Q: Which surface of the target does this nanobody cover? The target is the energy transducer TonB from Fretibacterium sp. OH1220_COT-178, possibly a single domain of it.

Target sequence: MDVGTLKILSKTPPEYPLFSRRRREEGKLTILITIESGRVVDAVVENGSGHARLDEAALKAVRTWRFDHAGRIRARVPVSFRLER

Starting nanobody: QVQLVESGGGLVQAGGSLRLSCAASGFTVSSYSMAWYRQAPGKEREWVAAILSDGGSTKYADSVKGRFTISRDNAKNTVYLQMNSLKPEDTAVYYCYVGRGRDYWGQGTQVTVSA

A model of the two together, with the target as the first chain:
């Protein structure tokens, strides 16, 4: 299931790692999360960005998200790191 | 307490094969998605493969597709990475990962592929 179909109660964006900004690392990844009673209880990268620092920043962020969902569900979270200049 | 212990690394010639093992304790491997990462000298760690908790679907980085296979043995509570057609570029420390509540990493196992 795509995370965009869920009601998100709290969402902070991933922090762009300083080392990655300085090295101009960019990429896209997909994280598979398991949500139980609105909390993220399992998270894994299922399609990595090519840069572990980006993947780890995304994982750290999505673990803090909260959802309006009473049961147990899995969702895919696309994350993109792009430098605009 | 969650523990991940990698083994099976070693020195192998290009074109050869190795099978890495990740013995897990403190959780059931079939209940969580797990992944392999690797870190070459002087490089950042990179994602290699994942086995998903949705019935065991597998995903691979483009650089290893067709050569590496991730699998698990639920009876032994162990995840494997079968590495075939190895190249010198595959030389790295290989790490097992599970994202159960937080990041858990194994200590790593060295794989060295000689030309």
């Amino acid at each position: 299931m795509d995370v965009g179909t869920l009601k998100i109660l709290s969402k902070t964006p991933p922090e762009y790692p300083l080392f990655s900004r300085r090295r101009r690392e960019e990429g896209k990844l997909t994280i598979l999360i398991t949500i139980e009673s609105g909390r993220v209880v399992d998270a894994v990268v299922e399609n990595g960005s090519g840069h572990a620092r980006l993947d780890e920043a995304a994982l750290k962020a999505v673990r803090t998200w909260r959802f309006d969902h009473a049961g147990r569900i899995r969702a895919r979270v696309p994350v993109s790191f792009r430098l605009e200049r | 307490q969650v523990q991940l212990v990698e083994s099976g690394g070693g020195l192998v010639q290009a074109g050869g094969s190795l099978r890495l093992s990740c013995a897990a304790s403190g959780f059931t491997v079939s209940s969580y998605s797990m992944a392999w990462y690797r870190q070459a000298p002087g490089k950042e760690r990179e994602w290699v493969a994942a086995i998903l908790s949705d019935g065991g679907s597998t995903k691979y980085a483009d650089s290893v597709k067709g050569r590496f296979t991730i699998s698990r043995d639920n009876a032994k509570n162990t995840v494997y990475l079968q590495m075939n057609s190895l190249k010198p570029e595959d030389t790295a420390v290989y790490y097992c990962y599970v994202g159960r509540g937080r990041d858990y990493w194994g200590q790593g196992t060295q794989v060295t592929v000689s030309a």

A: It covers a stretch of strand from Val41 to Asn47, plus nearby strand residues such as Arg74 and helical ones from Ala52 to Arg63. The structures and binding effects described here are all computed, not measured. Numbering runs sequentially along each chain, with no antibody scheme.

Q: What does Y32T do in CDR1?

A: It ranks higher and becomes the reference. Tyr32 rests against the target's Asp42, while the smaller threonine hardly reaches it, so the contacts don't explain the gain.

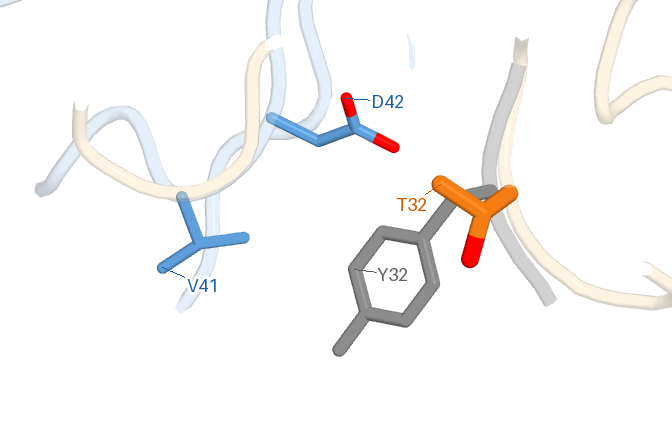
Y32T beside target Val41 and Asp42, with the old side chain gray, the new one orange and target residues blue. The close-ups each come from a single predicted structure, whose polar contacts are dashed; some don't hold up in repeat predictions, and the text doesn't count them.

Q: And D103I, in CDR3?

A: That comes out behind in the prediction. Isoleucine lies against target Leu59 but gives up Asp103's salt bridge to Arg63, which may be the cost. The binder's Tyr97 also trades its hydrogen bond to Arg63 for one to the target's Ala43 backbone.

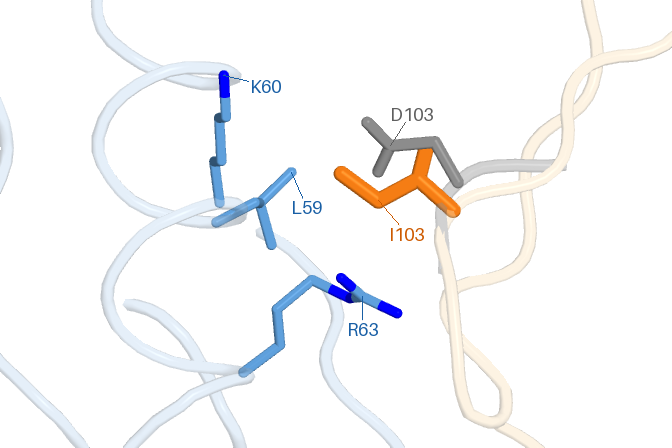
D103I with target Leu59, Lys60 and Arg63.

Q: How about S33V+A50L+Y97N?

A: It ranks far lower, with no reliable bound structure. In the reference, Ser33 and Tyr97 both touch target Val44, Tyr97 also bonds to Arg63, and the binder's Ala50 grazes the strand. Any of these changes could be responsible.

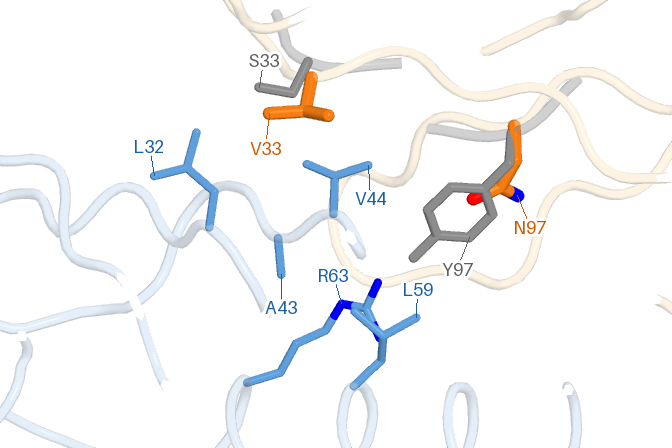
Y97N and S33V laid onto the reference pose, near target Val44, Leu59 and Arg63.

Q: What happens with T32I+A35F+D103E?

A: This is predicted to be very damaging, and its placement is uncertain. Glutamate keeps the charge that pairs with target Arg63 but lengthens the side chain, while the others add bulk near target Asp42 and Val44. Their effects can't be separated.

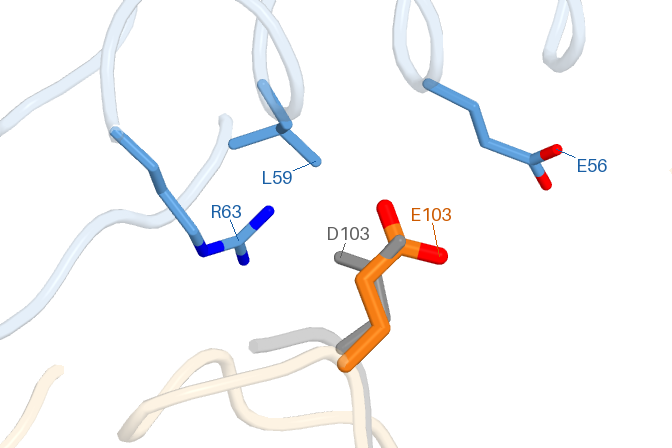
D103E laid onto the reference pose, near target Glu56, Leu59 and Arg63.

Q: And A35S alone?

A: It falls far behind in the prediction, leaving no trustworthy complex. Ala35 in CDR1 only brushes target Val44. A hydroxyl may be unwelcome there, though so light a contact explains little.

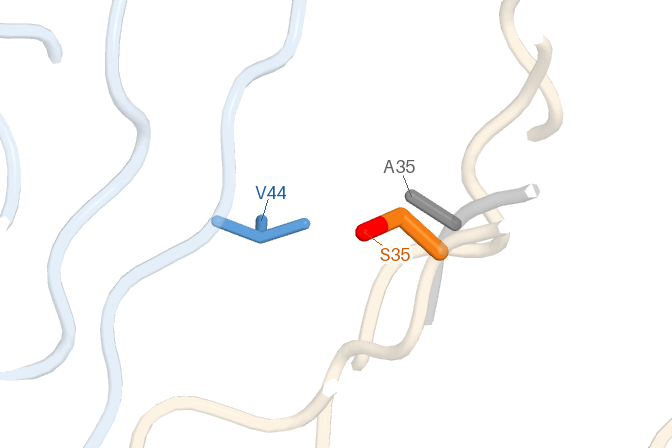
A35S beside target Val44.

Q: What about S53R, in CDR2?

A: It is expected to be a much weaker binder and can't be placed confidently. Ser53 hydrogen-bonds to target Arg74, so arginine probably brings unwanted bulk and positive charge to a positive patch.

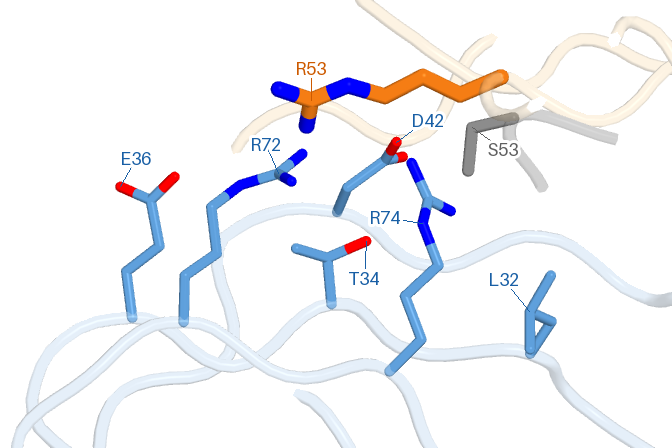
S53R with target Asp42, Arg72 and Arg74.

Q: How does L52F fare next door?

A: It ranks far lower, again without a dependable structure. Leu52 fits against the target's Leu32 and Glu46, where a rigid aromatic ring may be too large.

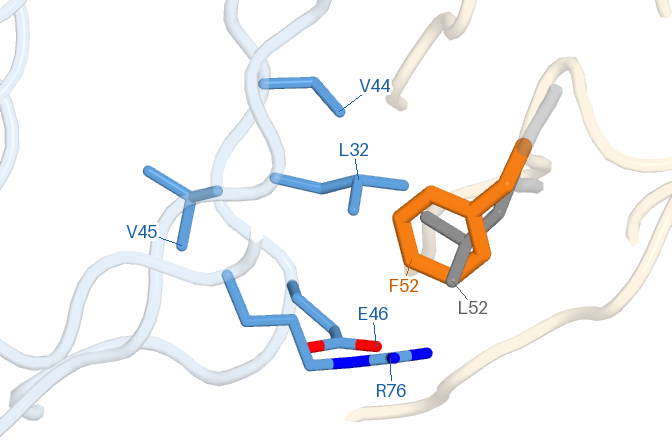
L52F among target Leu32, Val44, Glu46 and Arg76.

Q: What does R100M+G101Q do?

A: The pair ranks lower. Arg100 makes little contact, and Met100 gains a backbone hydrogen bond to target Arg63. However, Gly101's backbone bond to target Val41 disappears with glutamine, perhaps outweighing that gain.

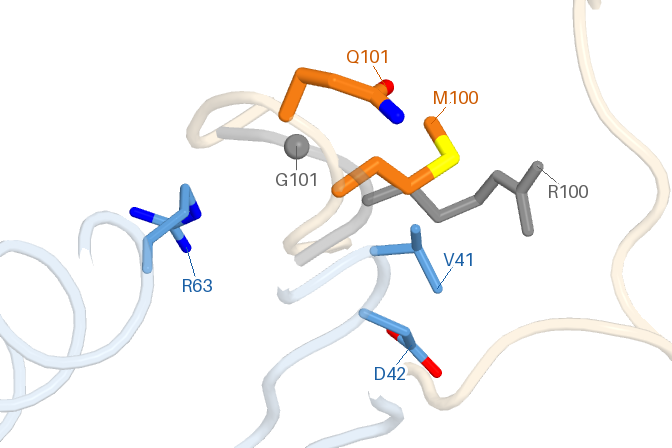
R100M+G101Q near target Val41, Asp42 and Arg63.

Q: And Y97D+G101S+D103E?

A: That is predicted to be severely damaging, with no clear binding arrangement. It alters both residues that bond to target Arg63 and the glycine paired with Val41. Putting a charge where Tyr97 covers the target's hydrophobic Val44 and Leu59 is one possible cause.

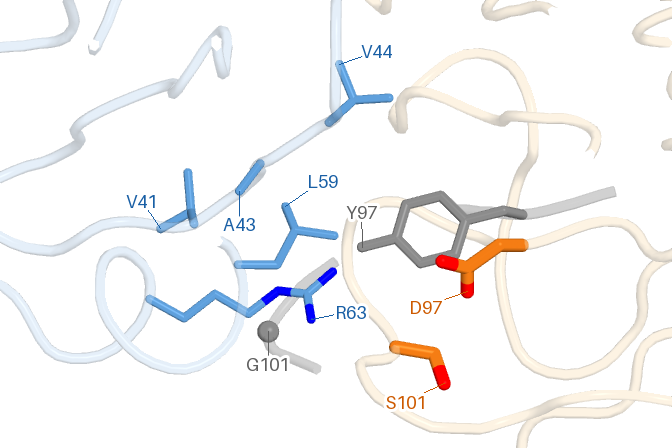
Y97D and G101S with target Val41, Val44, Leu59 and Arg63.

Q: What comes of L52V+R100M+D103A?

A: It comes out ahead in the prediction, and all three changes join Y32T in the reference. Val52 keeps contact with target Leu32 and meets Arg74 instead of Glu46. Met100 has no steady partner, and Ala103 gives up the Arg63 salt bridge.

Elsewhere, the binder's Thr32 and Ser33 gain hydrogen bonds to target Asp42, and its Tyr37 meets target Ala52, while some contacts with target His51 and Val44 go. No single change can take the credit.

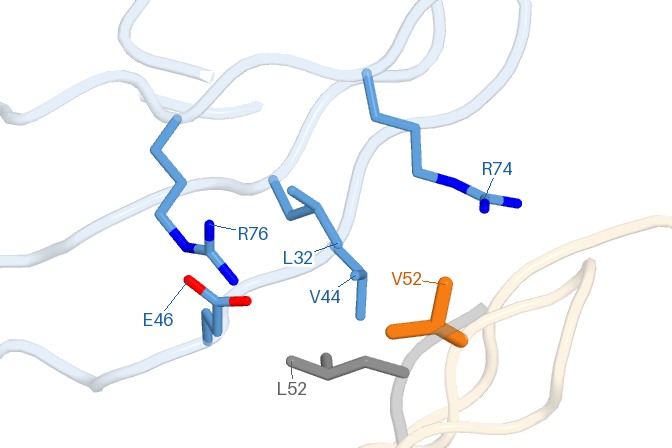
L52V with target Leu32, Glu46 and Arg74.

Q: How does G101Q do by itself?

A: It ranks lower. Here glycine and glutamine alike only graze target Arg63. The cost may be indirect, as the binder's Thr32 and Tyr37 lose hydrogen bonds to target Asp42 and Asp55, respectively.

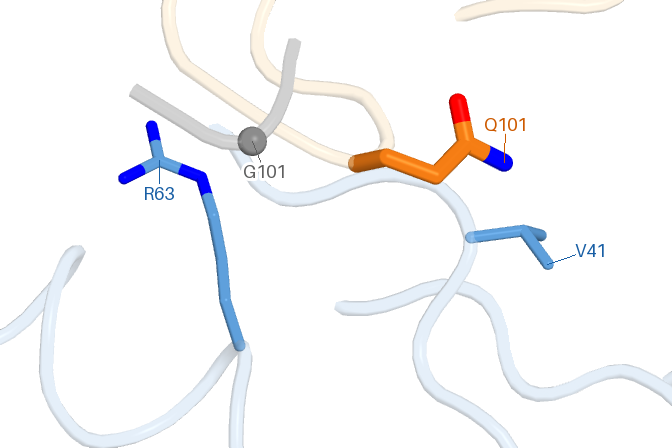
G101Q near target Val41 and Arg63.

Q: What about S33V+A103F?

A: A much weaker binder is expected, and its position is unresolved. Valine lacks the hydroxyl that Ser33 offers target Asp42, and phenylalanine adds bulk where Ala103 skims target Glu56. Either could matter.

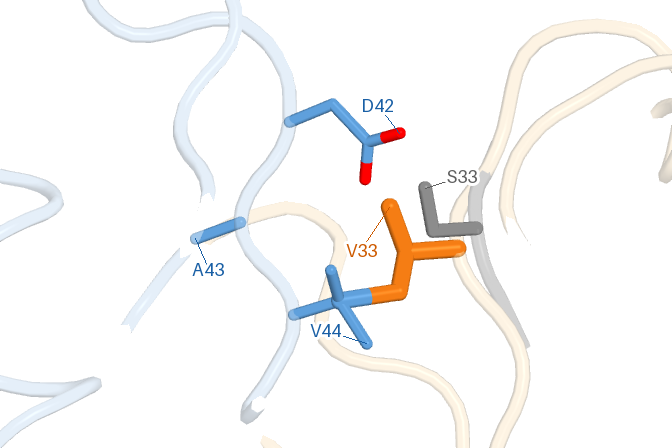
S33V beside target Asp42, Ala43 and Val44.

Q: And G99V, in CDR3?

A: It is predicted to be advantageous and is carried forward. Glycine scarcely reaches the target, whereas valine sits against its Leu59 and Arg63. The binder's Tyr37 also settles against target Asp55, and its Trp105 bonds to Glu56. Better coverage of the helix plausibly outweighs the hydrogen bonds lost by the binder's Thr32 and Tyr97.

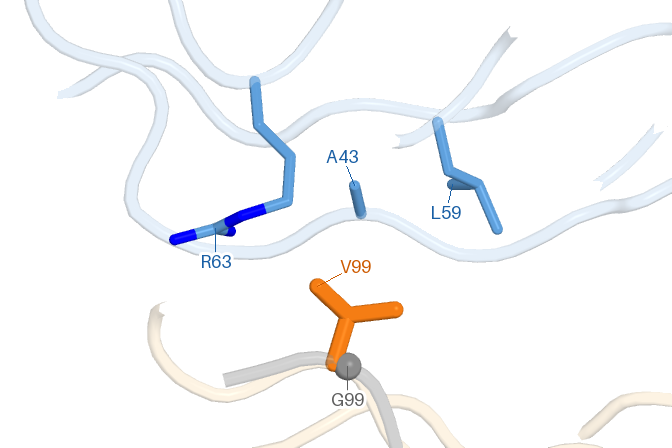
G99V with target Ala43, Leu59 and Arg63.

Q: How does S33A+D54E compare?

A: It ranks far lower. Ala33 keeps the backbone bond to target Asp42 and the contact with Val44, but loses serine's side-chain bond. Asp54's salt bridges to target Arg72 and Arg74 give way to just a backbone bond to Arg74, suggesting that reach matters as well as charge. Both losses may contribute.

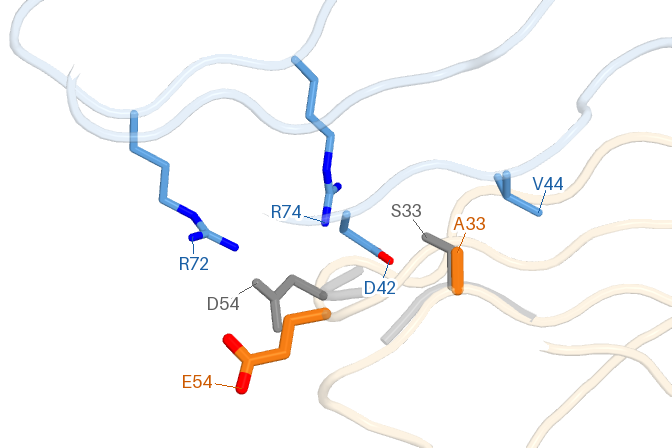
S33A+D54E with target Asp42, Val44, Arg72 and Arg74.

Q: What does Y97F+G101Q give?

A: This design ranks higher and becomes the reference. Tyr97 no longer bonds to target Arg63, so its hydroxyl may be dispensable, and phenylalanine touches target Glu56 as well as Leu59. Gln101 has no lasting contact. The binder's Glu46, Met100 and Trp105 gain contacts with target Gly50, Arg63 and Ala52, respectively. G101Q alone ranks lower on an earlier reference, which points tentatively to Phe97.

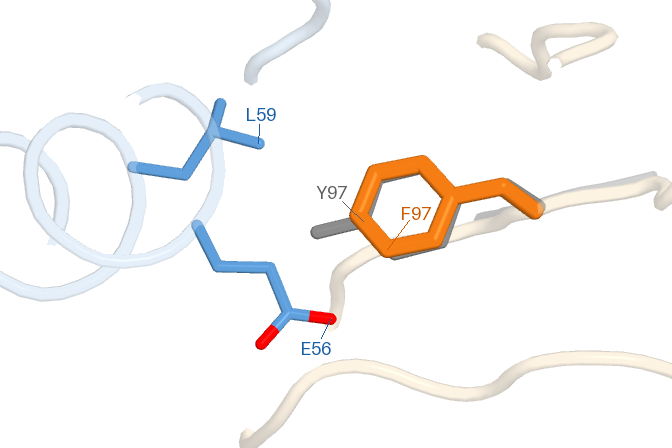
Y97F beside target Glu56 and Leu59.

Q: And S33D+D54S?

A: It comes out far behind in the prediction. Asp33 gains a salt bridge to target Arg74 but sits close to the like-charged Asp42. Ser54 hydrogen-bonds to Arg74 in place of aspartate's salt bridges, and the binder's Ser53 loses its bond to Asp42. Repulsion and lost charge pairing are both plausible causes.

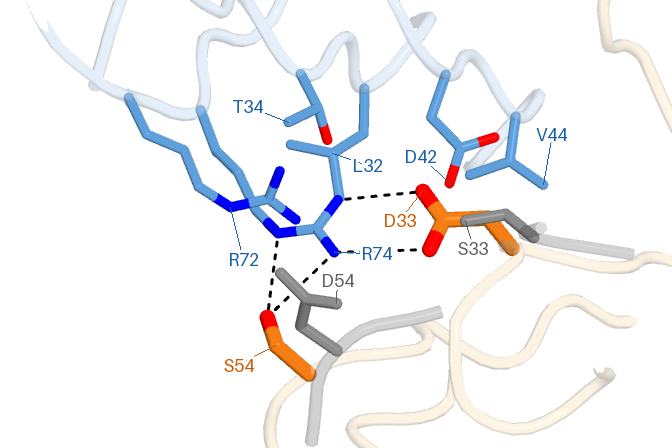
S33D+D54S with target Asp42, Val44, Arg72 and Arg74.

Q: What about T32Y+V99Y?

A: It ranks higher, and both changes stay. The restored Tyr32 only brushes target Val41 and Asp42. Tyr99 keeps valine's contacts with target Leu59 and Arg63 and reaches Lys60 instead of Ala43, though the binder's Phe97 loses touch with Glu56. A broad ring lying on the helix may be what helps, but neither change is isolated.

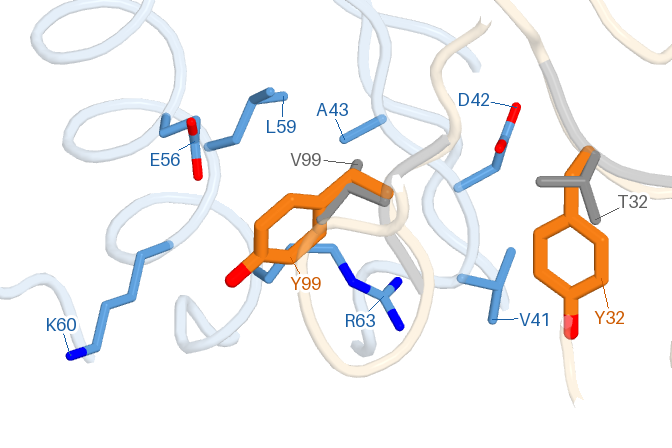
T32Y+V99Y with target Val41, Asp42, Leu59, Lys60 and Arg63.

Q: Which design is best overall?

A: That last one, which carries L52V+Y97F+G99Y+R100M+G101Q+D103A relative to the start. It ranks far higher than the starting nanobody, and its predicted interface is confident.

Final sequence: QVQLVESGGGLVQAGGSLRLSCAASGFTVSSYSMAWYRQAPGKEREWVAAIVSDGGSTKYADSVKGRFTISRDNAKNTVYLQMNSLKPEDTAVYYCFVYMQRAYWGQGTQVTVSA

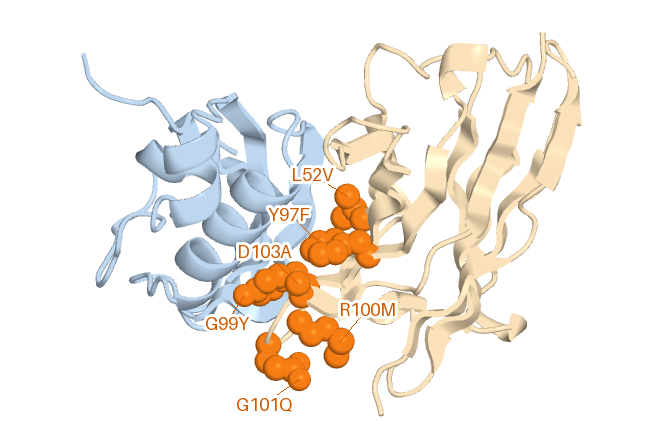
The final complex, with the target pale blue, the binder pale orange and side chains that differ from the start as orange spheres.

Q: So what does this target want from a binder?

A: Along the strands, the predictions favor short polar side chains: Ser33 and Ser53 bonding to target Asp42, and Asp54 pairing with target Arg72 and Arg74. A modest aliphatic residue at binder position 52 suits target Leu32.

On the helix, they favor hydrophobic cover around target Leu59, supplied by Phe97 and Tyr99. The framework contributes too: Trp47 lies along target Val45 to Gly48, Glu44 pairs with target Arg23 and Arg53, and Tyr37, Arg45 and Trp105 hold the target's Ala52, Asp55 and Glu56.

The predictions disfavor serine at binder position 35, phenylalanine at 52 and arginine at 53. Designs that replace Ser33 or Asp54, or put a small polar residue at 97, also rank far lower, although that evidence comes only from combined changes.